# A helical minibinder against a polyketide cyclase family protein

The target was an Intrasporangiaceae protein, or possibly one domain of it, annotated as polyketide cyclase / dehydrase and lipid transport. Its binding site posed a problem of mixed chemistry. Aliphatic side chains from helices and strands lay close to loops and helical turns bearing arginine, glutamine and exposed backbone, so a binder had to cover nonpolar surface without stranding polar groups away from water.

Target sequence: MARISGEVVIRRTPKKVFECVADERNEPSWNPRMKRVELLTPGPVGVGTRWAATAGTPRGSTDMVIEVTGYEPARRLDSVTQLPGMDIVGSVLFQGAPEGTRLRWRWDVRPRGALRAVGPLLGLVGRRQERQAWEGLRRHLEREGVRR

Starting design, a 76-residue minibinder: NRMAEIKIALMALYARILLENGATPEEAEIGLDLLLRQGNPETDGASPETIAEINRAYDRIMREFRREYRARRRAQ

Predicted structure:
Amino acid sequence: MARISGEVVIRRTPKKVFECVADERNEPSWNPRMKRVELLTPGPVGVGTRWAATAGTPRGSTDMVIEVTGYEPARRLDSVTQLPGMDIVGSVLFQGAPEGTRLRWRWDVRPRGALRAVGPLLGLVGRRQERQAWEGLRRHLEREGVRR
Amino acid sequence: NRMAEIKIALMALYARILLENGATPEEAEIGLDLLLRQGNPETDGASPETIAEINRAYDRIMREFRREYRARRRAQ
């Protein structure tokens, strides 16, 4: 089991940051490792929403299912992501700050089966990679927001 | 080159750990892919030769993994 956390400050309102993040279909626009996202469930995004997502890997792609388990507009998004060999459980928190939004992430990586043997190592450097993805969100929103 | 040698050694170590703990070839690929994604921004700046060397090692390691995996299942 590995835990990944961090934060980034984004110069946009919590409402705008949340709206971008909460619709998983936006992720390919700001995270180059995310290739495709499809909504699996009807209705507006909220608790119980599920996404089918495909992430690129160095050797191909990985499919995953992301389920929203907590939904507090402009404040908090909770999810469980199911991948081959592991589950990722956690939250993204959105807090107002003088210059925008402090976005915080907390992920608990839970490998299954034989992958548990490398579980403690999975988080060791993943924090940097995750921060790089959220820095991509910051750049995306701060660039896109110039047009308003 | 030293960066490639380190990455290759880590891949081989991960594959060995996974094999010893009963990983299938599919699980081993998942573990190695995670290693290649984690914590090495120099891979994004690595030369095409370095990337090719790492990819060849990956293929070699997984061929050996699959061979040993099958052998262990027959010995059971």
């Amino acid at each position: 089991m590995a835990r990944i956390s961090g934060e980034v400050v984004i110069r946009r309102t919590p409402k705008k940051v949340f709206e971008c993040v909460a619709d998983e279909r936006n992720e390919p626009s700001w995270n180059p490792r995310m290739k495709r996202v499809e909504l699996l469930t009807p209705g507006p995004v909220g608790v119980g929403t599920r996404w089918a997502a495909t992430a690129g890997t160095p050797r191909g792609s990985t499919d995953m299912v992301i389920e929203v388990t907590g939904y507090e507009p402009a404040r908090r998004l909770d999810s469980v992501t199911q991948l081959p060999g592991m589950d990722i459980v956690g939250s993204v928190l959105f807090q107002g700050a003088p210059e925008g939004t402090r976005l915080r992430w907390r992920w608990d990586v839970r490998p299954r089966g034989a992958l548990r043997a490398v579980g403690p190592l999975l988080g060791l450097v993943g924090r940097r990679q995750e921060r790089q993805a959220w820095e991509g969100l910051r750049r995306h929103l701060e660039r896109e927001g110039v047009r308003r | 080159n030293r960066m490639a040698e380190i990455k290759i050694a880590l891949m081989a170590l991960y594959a060995r750990i996974l094999l010893e703990n009963g990983a299938t070839p599919e699980e081993a690929e998942i573990g190695l892919d995670l290693l290649l994604r984690q914590g090495n921004p120099e891979t994004d700046g690595a030369s095409p030769e370095t990337i090719a060397e790492i990819n060849r090692a990956y293929d070699r390691i997984m061929r050996e993994f699959r061979r040993e995996y099958r052998a262990r299942r027959r010995a059971q």

Every structure and outcome here reflects how a computer prediction saw the interface, and none was measured in a laboratory.

At the start, the binder's first helix lay against target A117, V118 and L121, its second ran from target P84 and L115 toward P58 and Q129, and its third met target R59. Each step made one mutation in the binder and compared the result with the reference, the best design up to that point.

Step 1. Y14L, in the first helix, ranked far better than the starting design. The tyrosine had touched only target L121, whereas the leucine lay against both V118 and L121. A compact, branched side chain probably fitted between these aliphatic helix residues more closely than a flat ring with a polar hydroxyl. This design became the reference.

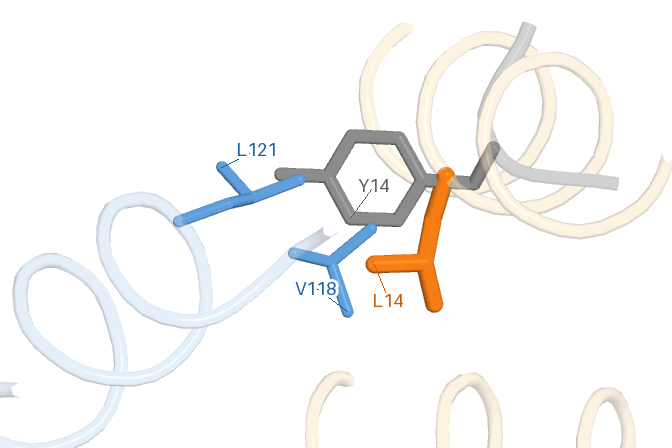
Y14L beside target V118 and L121, with the old side chain in gray, the new one in orange and target residues in blue. Each close-up shows one of several predicted models, with close polar atoms joined by dashes; some don't hold up in repeat predictions, and the text doesn't count them.

Step 2. L35K, in the second helix, ranked far worse. The leucine had rested on target V125, and with lysine the complex could not be modelled reliably. The mutation may have both removed a hydrophobic contact and brought a positive charge near target R33 and R128. The leucine was kept.

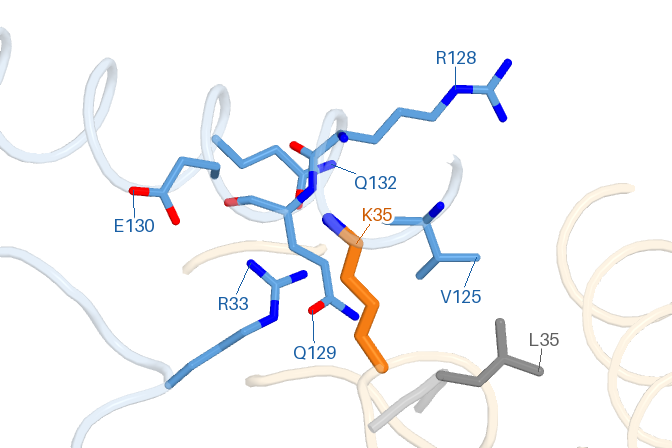
L35K, overlaid on the earlier design's pose, with target R33, V125, R128 and Q129.

Step 3. With E27V, earlier in the same helix, predicted affinity decreased sharply. The glutamate had touched target A114, and the valine variant had no dependable placement on the target. So modest a contact does not explain the size of the loss, although valine's low helix propensity may have contributed. The mutation was discarded.

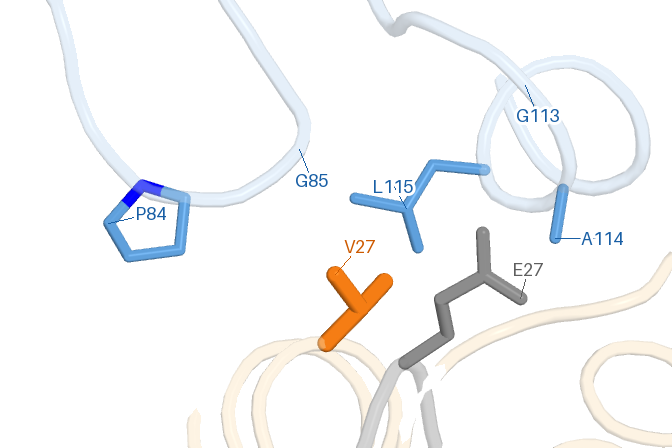
E27V near target P84, G113, A114 and L115.

Step 4. L18Y, in the first helix, sent computed binding far down. The leucine had fitted against target L115 and V118, while the tyrosine left the binding mode uncertain. Its longer, rigid side chain was plausibly too bulky for this aliphatic patch. The reference kept L18.

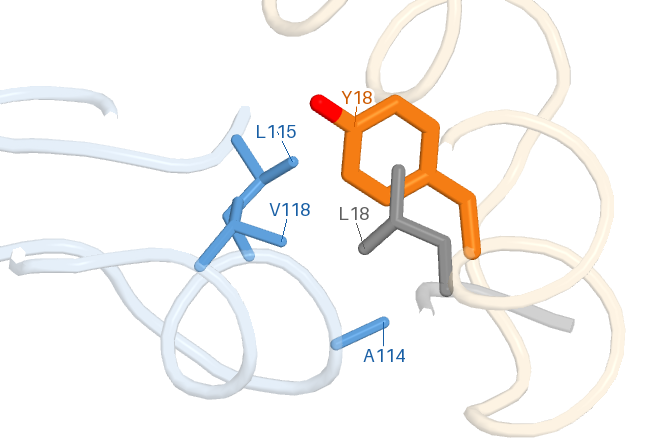
L18Y with target A114, L115 and V118.

Step 5. R37T, in the second helix, ranked better. The arginine had touched target T57 and made a backbone hydrogen bond to target R33. The threonine instead settled against the strand residue T62 and hydrogen-bonded to it. Removing a long, positively charged side chain from the neighborhood of R33 may have mattered as much as the new contact. T37 joined L14 in the reference.

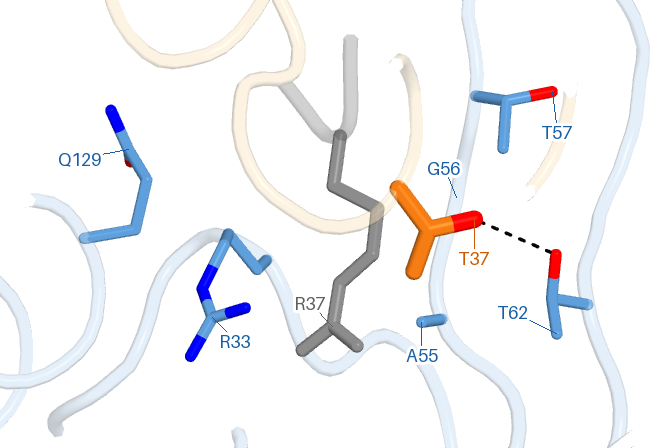
R37T among target R33, T57, T62 and Q129.

Step 6. D33S, also in the second helix, left the ranking essentially unchanged. Aspartate and serine both only grazed target T57 and T62, which suggested that the charge at this position contributed little. The aspartate stayed.

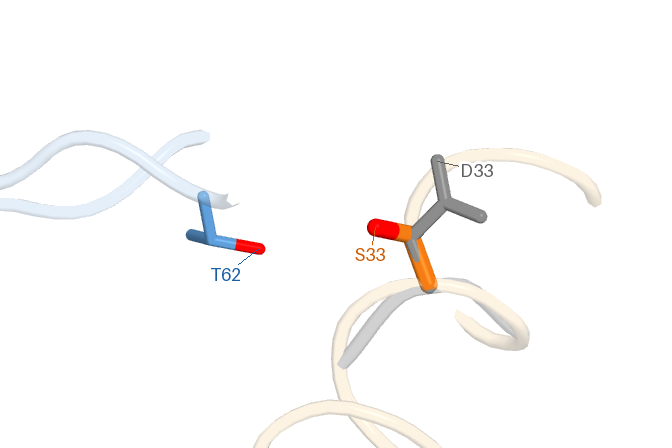
D33S next to target T62.

Step 7. Predicted affinity increased with Q38F, toward the end of the second helix. The glutamine had made only glancing contact with target R33, V125, G126 and Q129. The phenylalanine reached M86 and I88 on the target's strands and L122 on its helix, and binder G39 gained a backbone hydrogen bond to target Q129. The ring appeared to fill a hydrophobic pocket that the amide had left unused. F38 was carried forward.

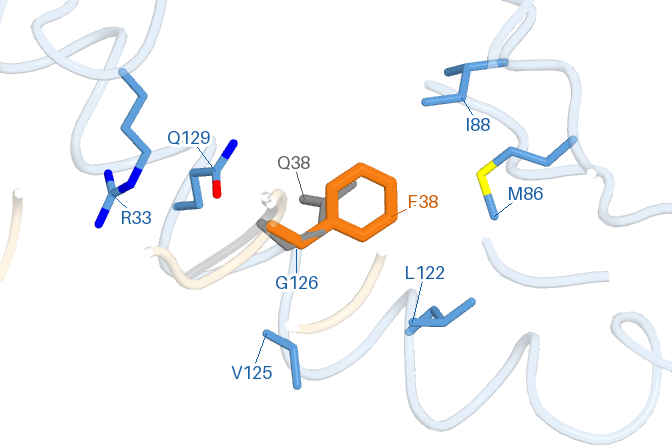
Q38F with target M86, I88, L122, V125 and Q129.

Step 8. F38H, at the same position, ranked far worse. The histidine touched target G126 but lost the phenylalanine's contacts with M86, I88 and L122. Imidazole is aromatic, but it is smaller and its nitrogens need hydrogen-bond partners. Together with the glutamine, this implied that the pocket favored a large nonpolar group. The phenylalanine was retained.

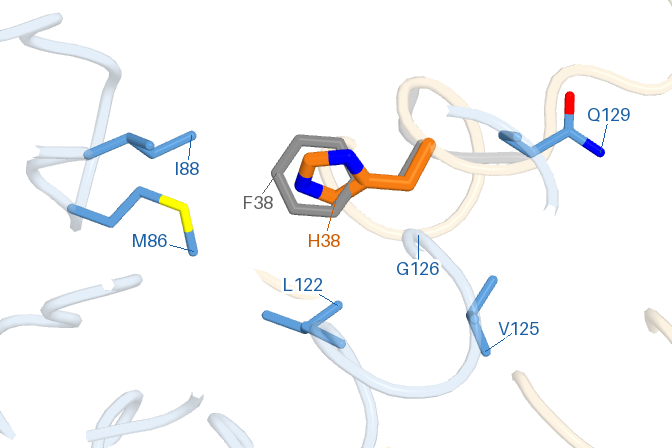
F38H with target M86, I88, L122 and G126.

Step 9. D44N, in the loop after the second helix, made no real difference to computed binding. Salt bridges to target R33 and R128 gave way to a hydrogen bond with Q129. The contact of binder L34 with target L83 was also lost, as was the bond from binder G39 to Q129. Ion pairs exposed to water often yield little net energy, which may explain the tolerance. D44 remained.

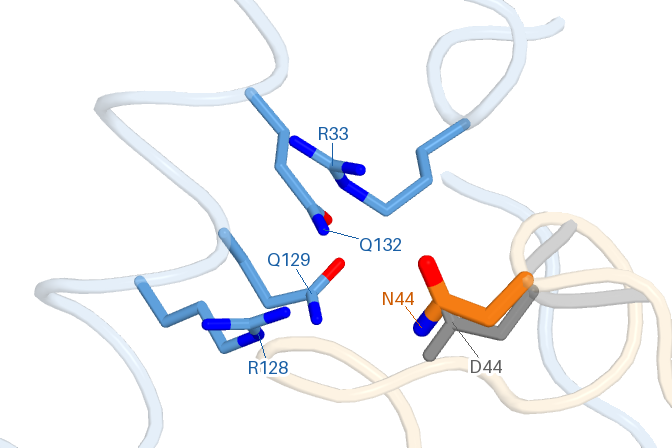
D44N near target R33, R128, Q129 and Q132.

Step 10. N40S, in the same loop, ranked level with the reference. The asparagine had hydrogen-bonded to the backbone of target G56, whereas the serine made a backbone hydrogen bond to Q129. Binder T37 and N55 gained hydrogen bonds to target Q129 and R59 respectively, while binder E42 left target P58. These exchanges seemed to balance, and the serine was not adopted.

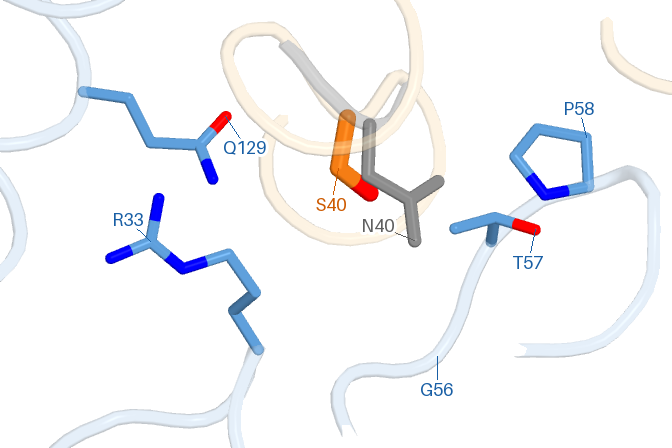
N40S with target G56, P58 and Q129.

Step 11. Computed binding went down with I17Y, in the first helix. The isoleucine had covered target A117 and V118. The tyrosine touched A117 and hydrogen-bonded to its backbone, but the binder shifted. Although binder E27 gained contacts with target A114 and L115, binder L13 lost target L121, and binder L14 lost both V118 and L121. The larger ring probably displaced the helix, giving up more packing than the new contacts repaid. I17 was kept.

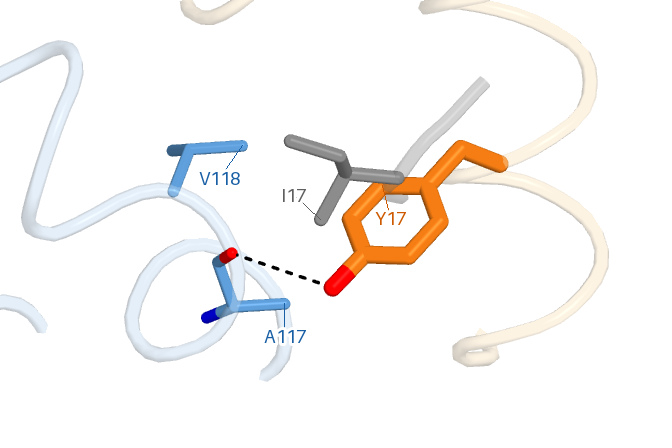
I17Y beside target A117 and V118.

Step 12. I30K, in the second helix, had little effect on predicted affinity. The isoleucine had touched target P84 and L115, and the lysine kept only P84, while binder F38 picked up target G126. Tolerance of a charge suggested a partly exposed position, where the amino group could remain in water. The reference did not change.

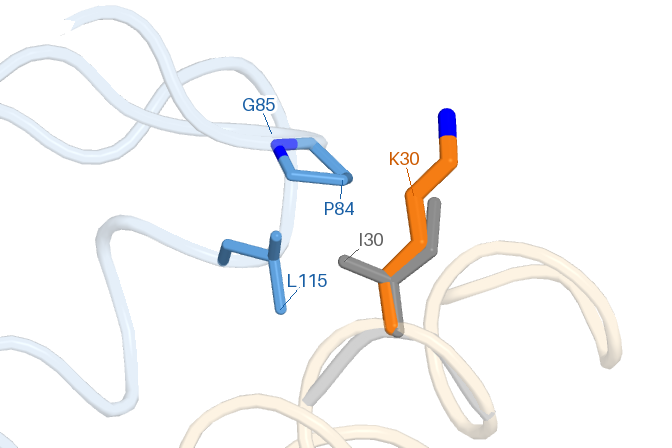
I30K with target P84, G85 and L115.

Step 13. The ranking held steady with E42Q, in the loop. Both side chains lay against target P58. Their similar shape presumably preserved a contact that had no need of the charge, and the glutamate stayed.

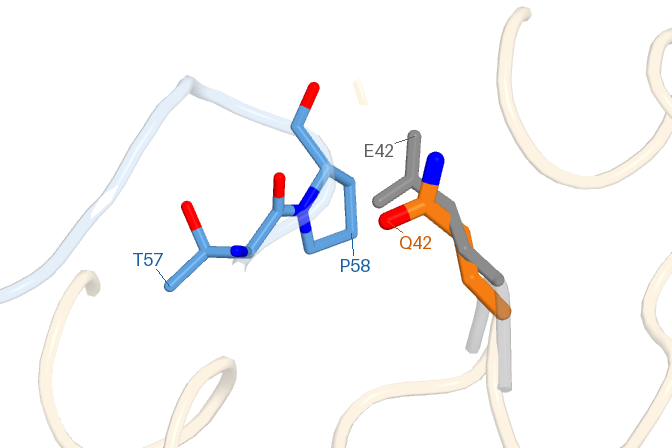
E42Q near target T57 and P58.

Step 14. N55F, in the third helix, ranked worse. The asparagine had made a backbone hydrogen bond to target R59, and the phenylalanine instead leaned on P58 and R59. Binder F38 gained target G126, but binder L36 lost target R59 and binder E42 lost P58. The ring may have crowded its neighbors away from this target loop. The mutation was dropped.

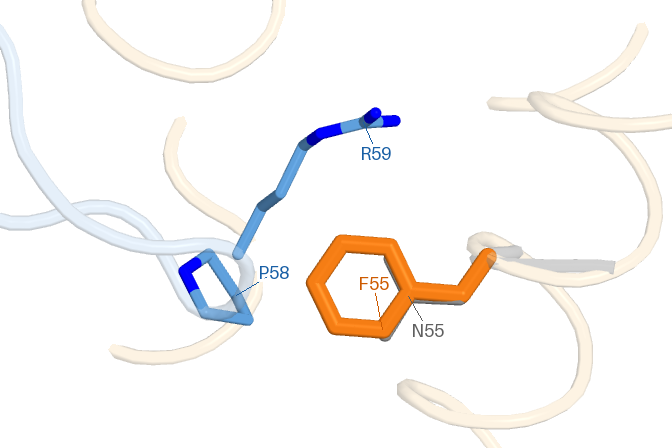
N55F with target P58 and R59.

Step 15. I30M left computed binding about where it was. The methionine kept target L115 and gave up P84, the reverse of the lysine. Binder F38 added target G126, and binder N55 added a hydrogen bond to target R59. Neither of the isoleucine's two contacts appeared essential by itself, and I30 remained in the reference.

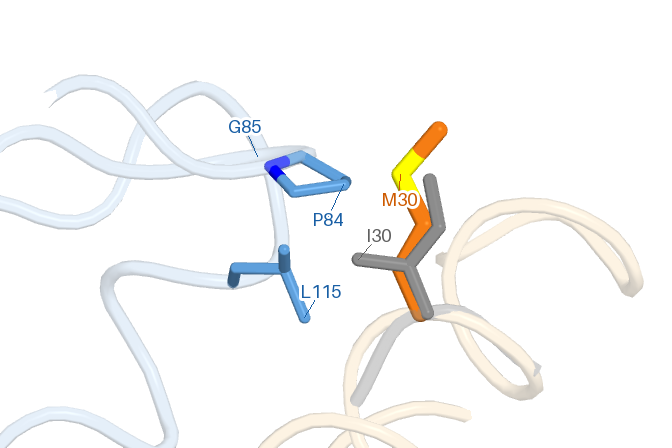
I30M with target P84, G85 and L115.

Step 16. With T37F, computed binding went up. The threonine had engaged only target T62. The phenylalanine gave up that hydrogen bond but spread across A55, T62, M64 and L83 on the target's strands, and made a backbone hydrogen bond to Q129. Binder F38 now also reached target I4 and V109, and binder L36 touched P58. Binder L34, G39 and T43 lost their links to target L83, Q129 and P32 respectively. Broader nonpolar burial probably outweighed those losses, and this design became the reference.

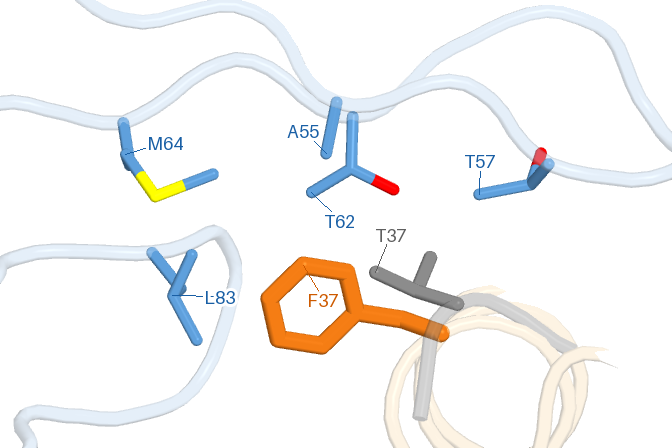
T37F with target A55, T57, T62, M64 and L83.

Step 17. I30Q ranked about the same as the new reference. The glutamine only brushed target P84, G85 and L115, giving up the isoleucine's packing, while binder E27 gained a hydrogen bond to the backbone of target A114 and binder L34 regained target L83. Position 30 again behaved like a permissive edge of the interface. The isoleucine was left in place.

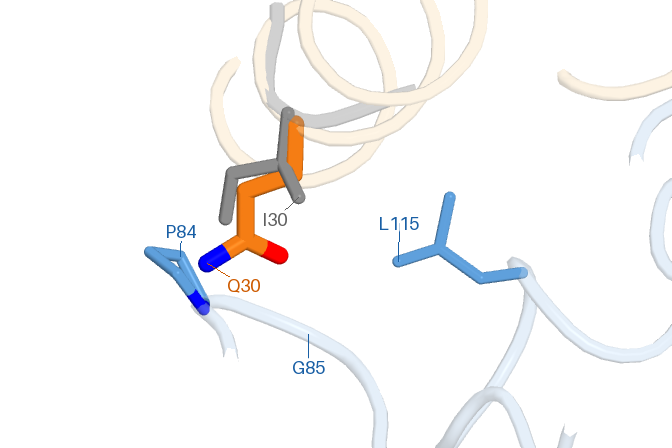
I30Q with target P84, G85 and L115.

Step 18. Predicted affinity was little changed by F37L. The leucine kept target T62, L83 and the backbone hydrogen bond to Q129, and touched T57 in place of A55 and M64. Binder N40 gained contact with target R33, and binder F38 lost its backbone bond to Q129. Hydrophobic bulk therefore seemed to matter more here than aromaticity. F37 stayed.

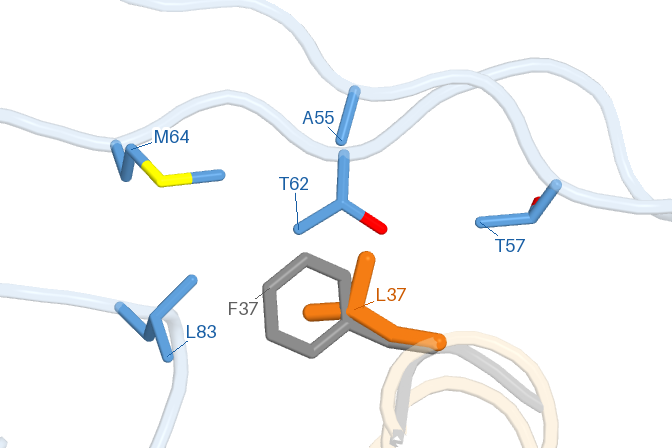
F37L with target A55, T57, T62, M64 and L83.

Step 19. D59E, in the third helix, ranked on a par with the reference. Either acid formed a salt bridge with target R59, whose flexible side chain could presumably accommodate the extra methylene. Binder N40 gained contact with target P58, and binder N55 lost its backbone hydrogen bond to target R59. The aspartate was retained.

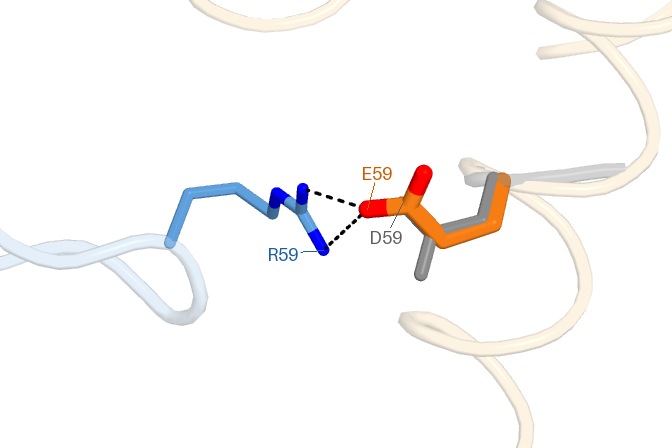
D59E beside target R59.

The best design overall was the one from step 16, which differed from the start by Y14L/R37F/Q38F. It ranked far better than the starting design, and its interface was predicted with confidence.

Final sequence: NRMAEIKIALMALLARILLENGATPEEAEIGLDLLLFFGNPETDGASPETIAEINRAYDRIMREFRREYRARRRAQ

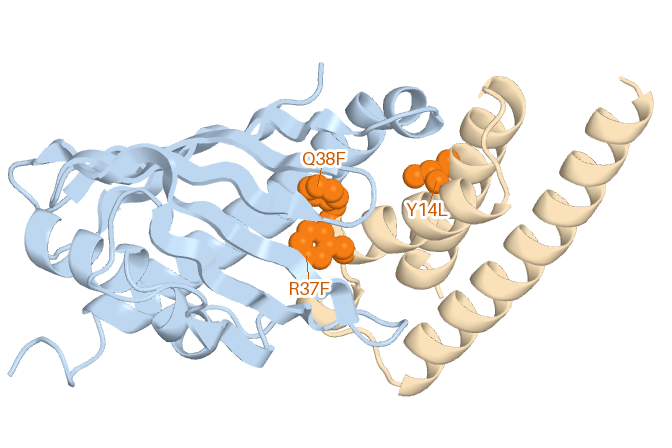
The final complex, with the target in pale blue, the binder in pale orange and the side chains that differ from the start as orange spheres.

The predictions favored two hydrophobic regions of contact. In the first, binder L14, I17 and L18, supported by L13, lay along target L115, A117, V118 and L121. Branched aliphatic side chains suited this surface, and tyrosine fared worse at each of positions 14, 17 and 18. In the second, binder L34 and L35 covered target M86, L122 and V125 while positions 37 and 38 reached the strands. Position 37 favored a large hydrophobe, either phenylalanine or leucine, over target T62 and L83. Position 38 favored phenylalanine in the pocket lined by target I4, M86, I88, V109 and L122.

The rim was more forgiving. Binder positions 30, 33, 40, 42, 44 and 59 accepted the mutations tried without a clear gain or loss, even when salt bridges or hydrogen bonds changed, although only acids were compared opposite target R59. The predictions argued against a positive charge at binder position 35 or 37, a polar side chain at 38, a bulky ring in place of N55 and, for reasons the contacts left unclear, valine in place of E27.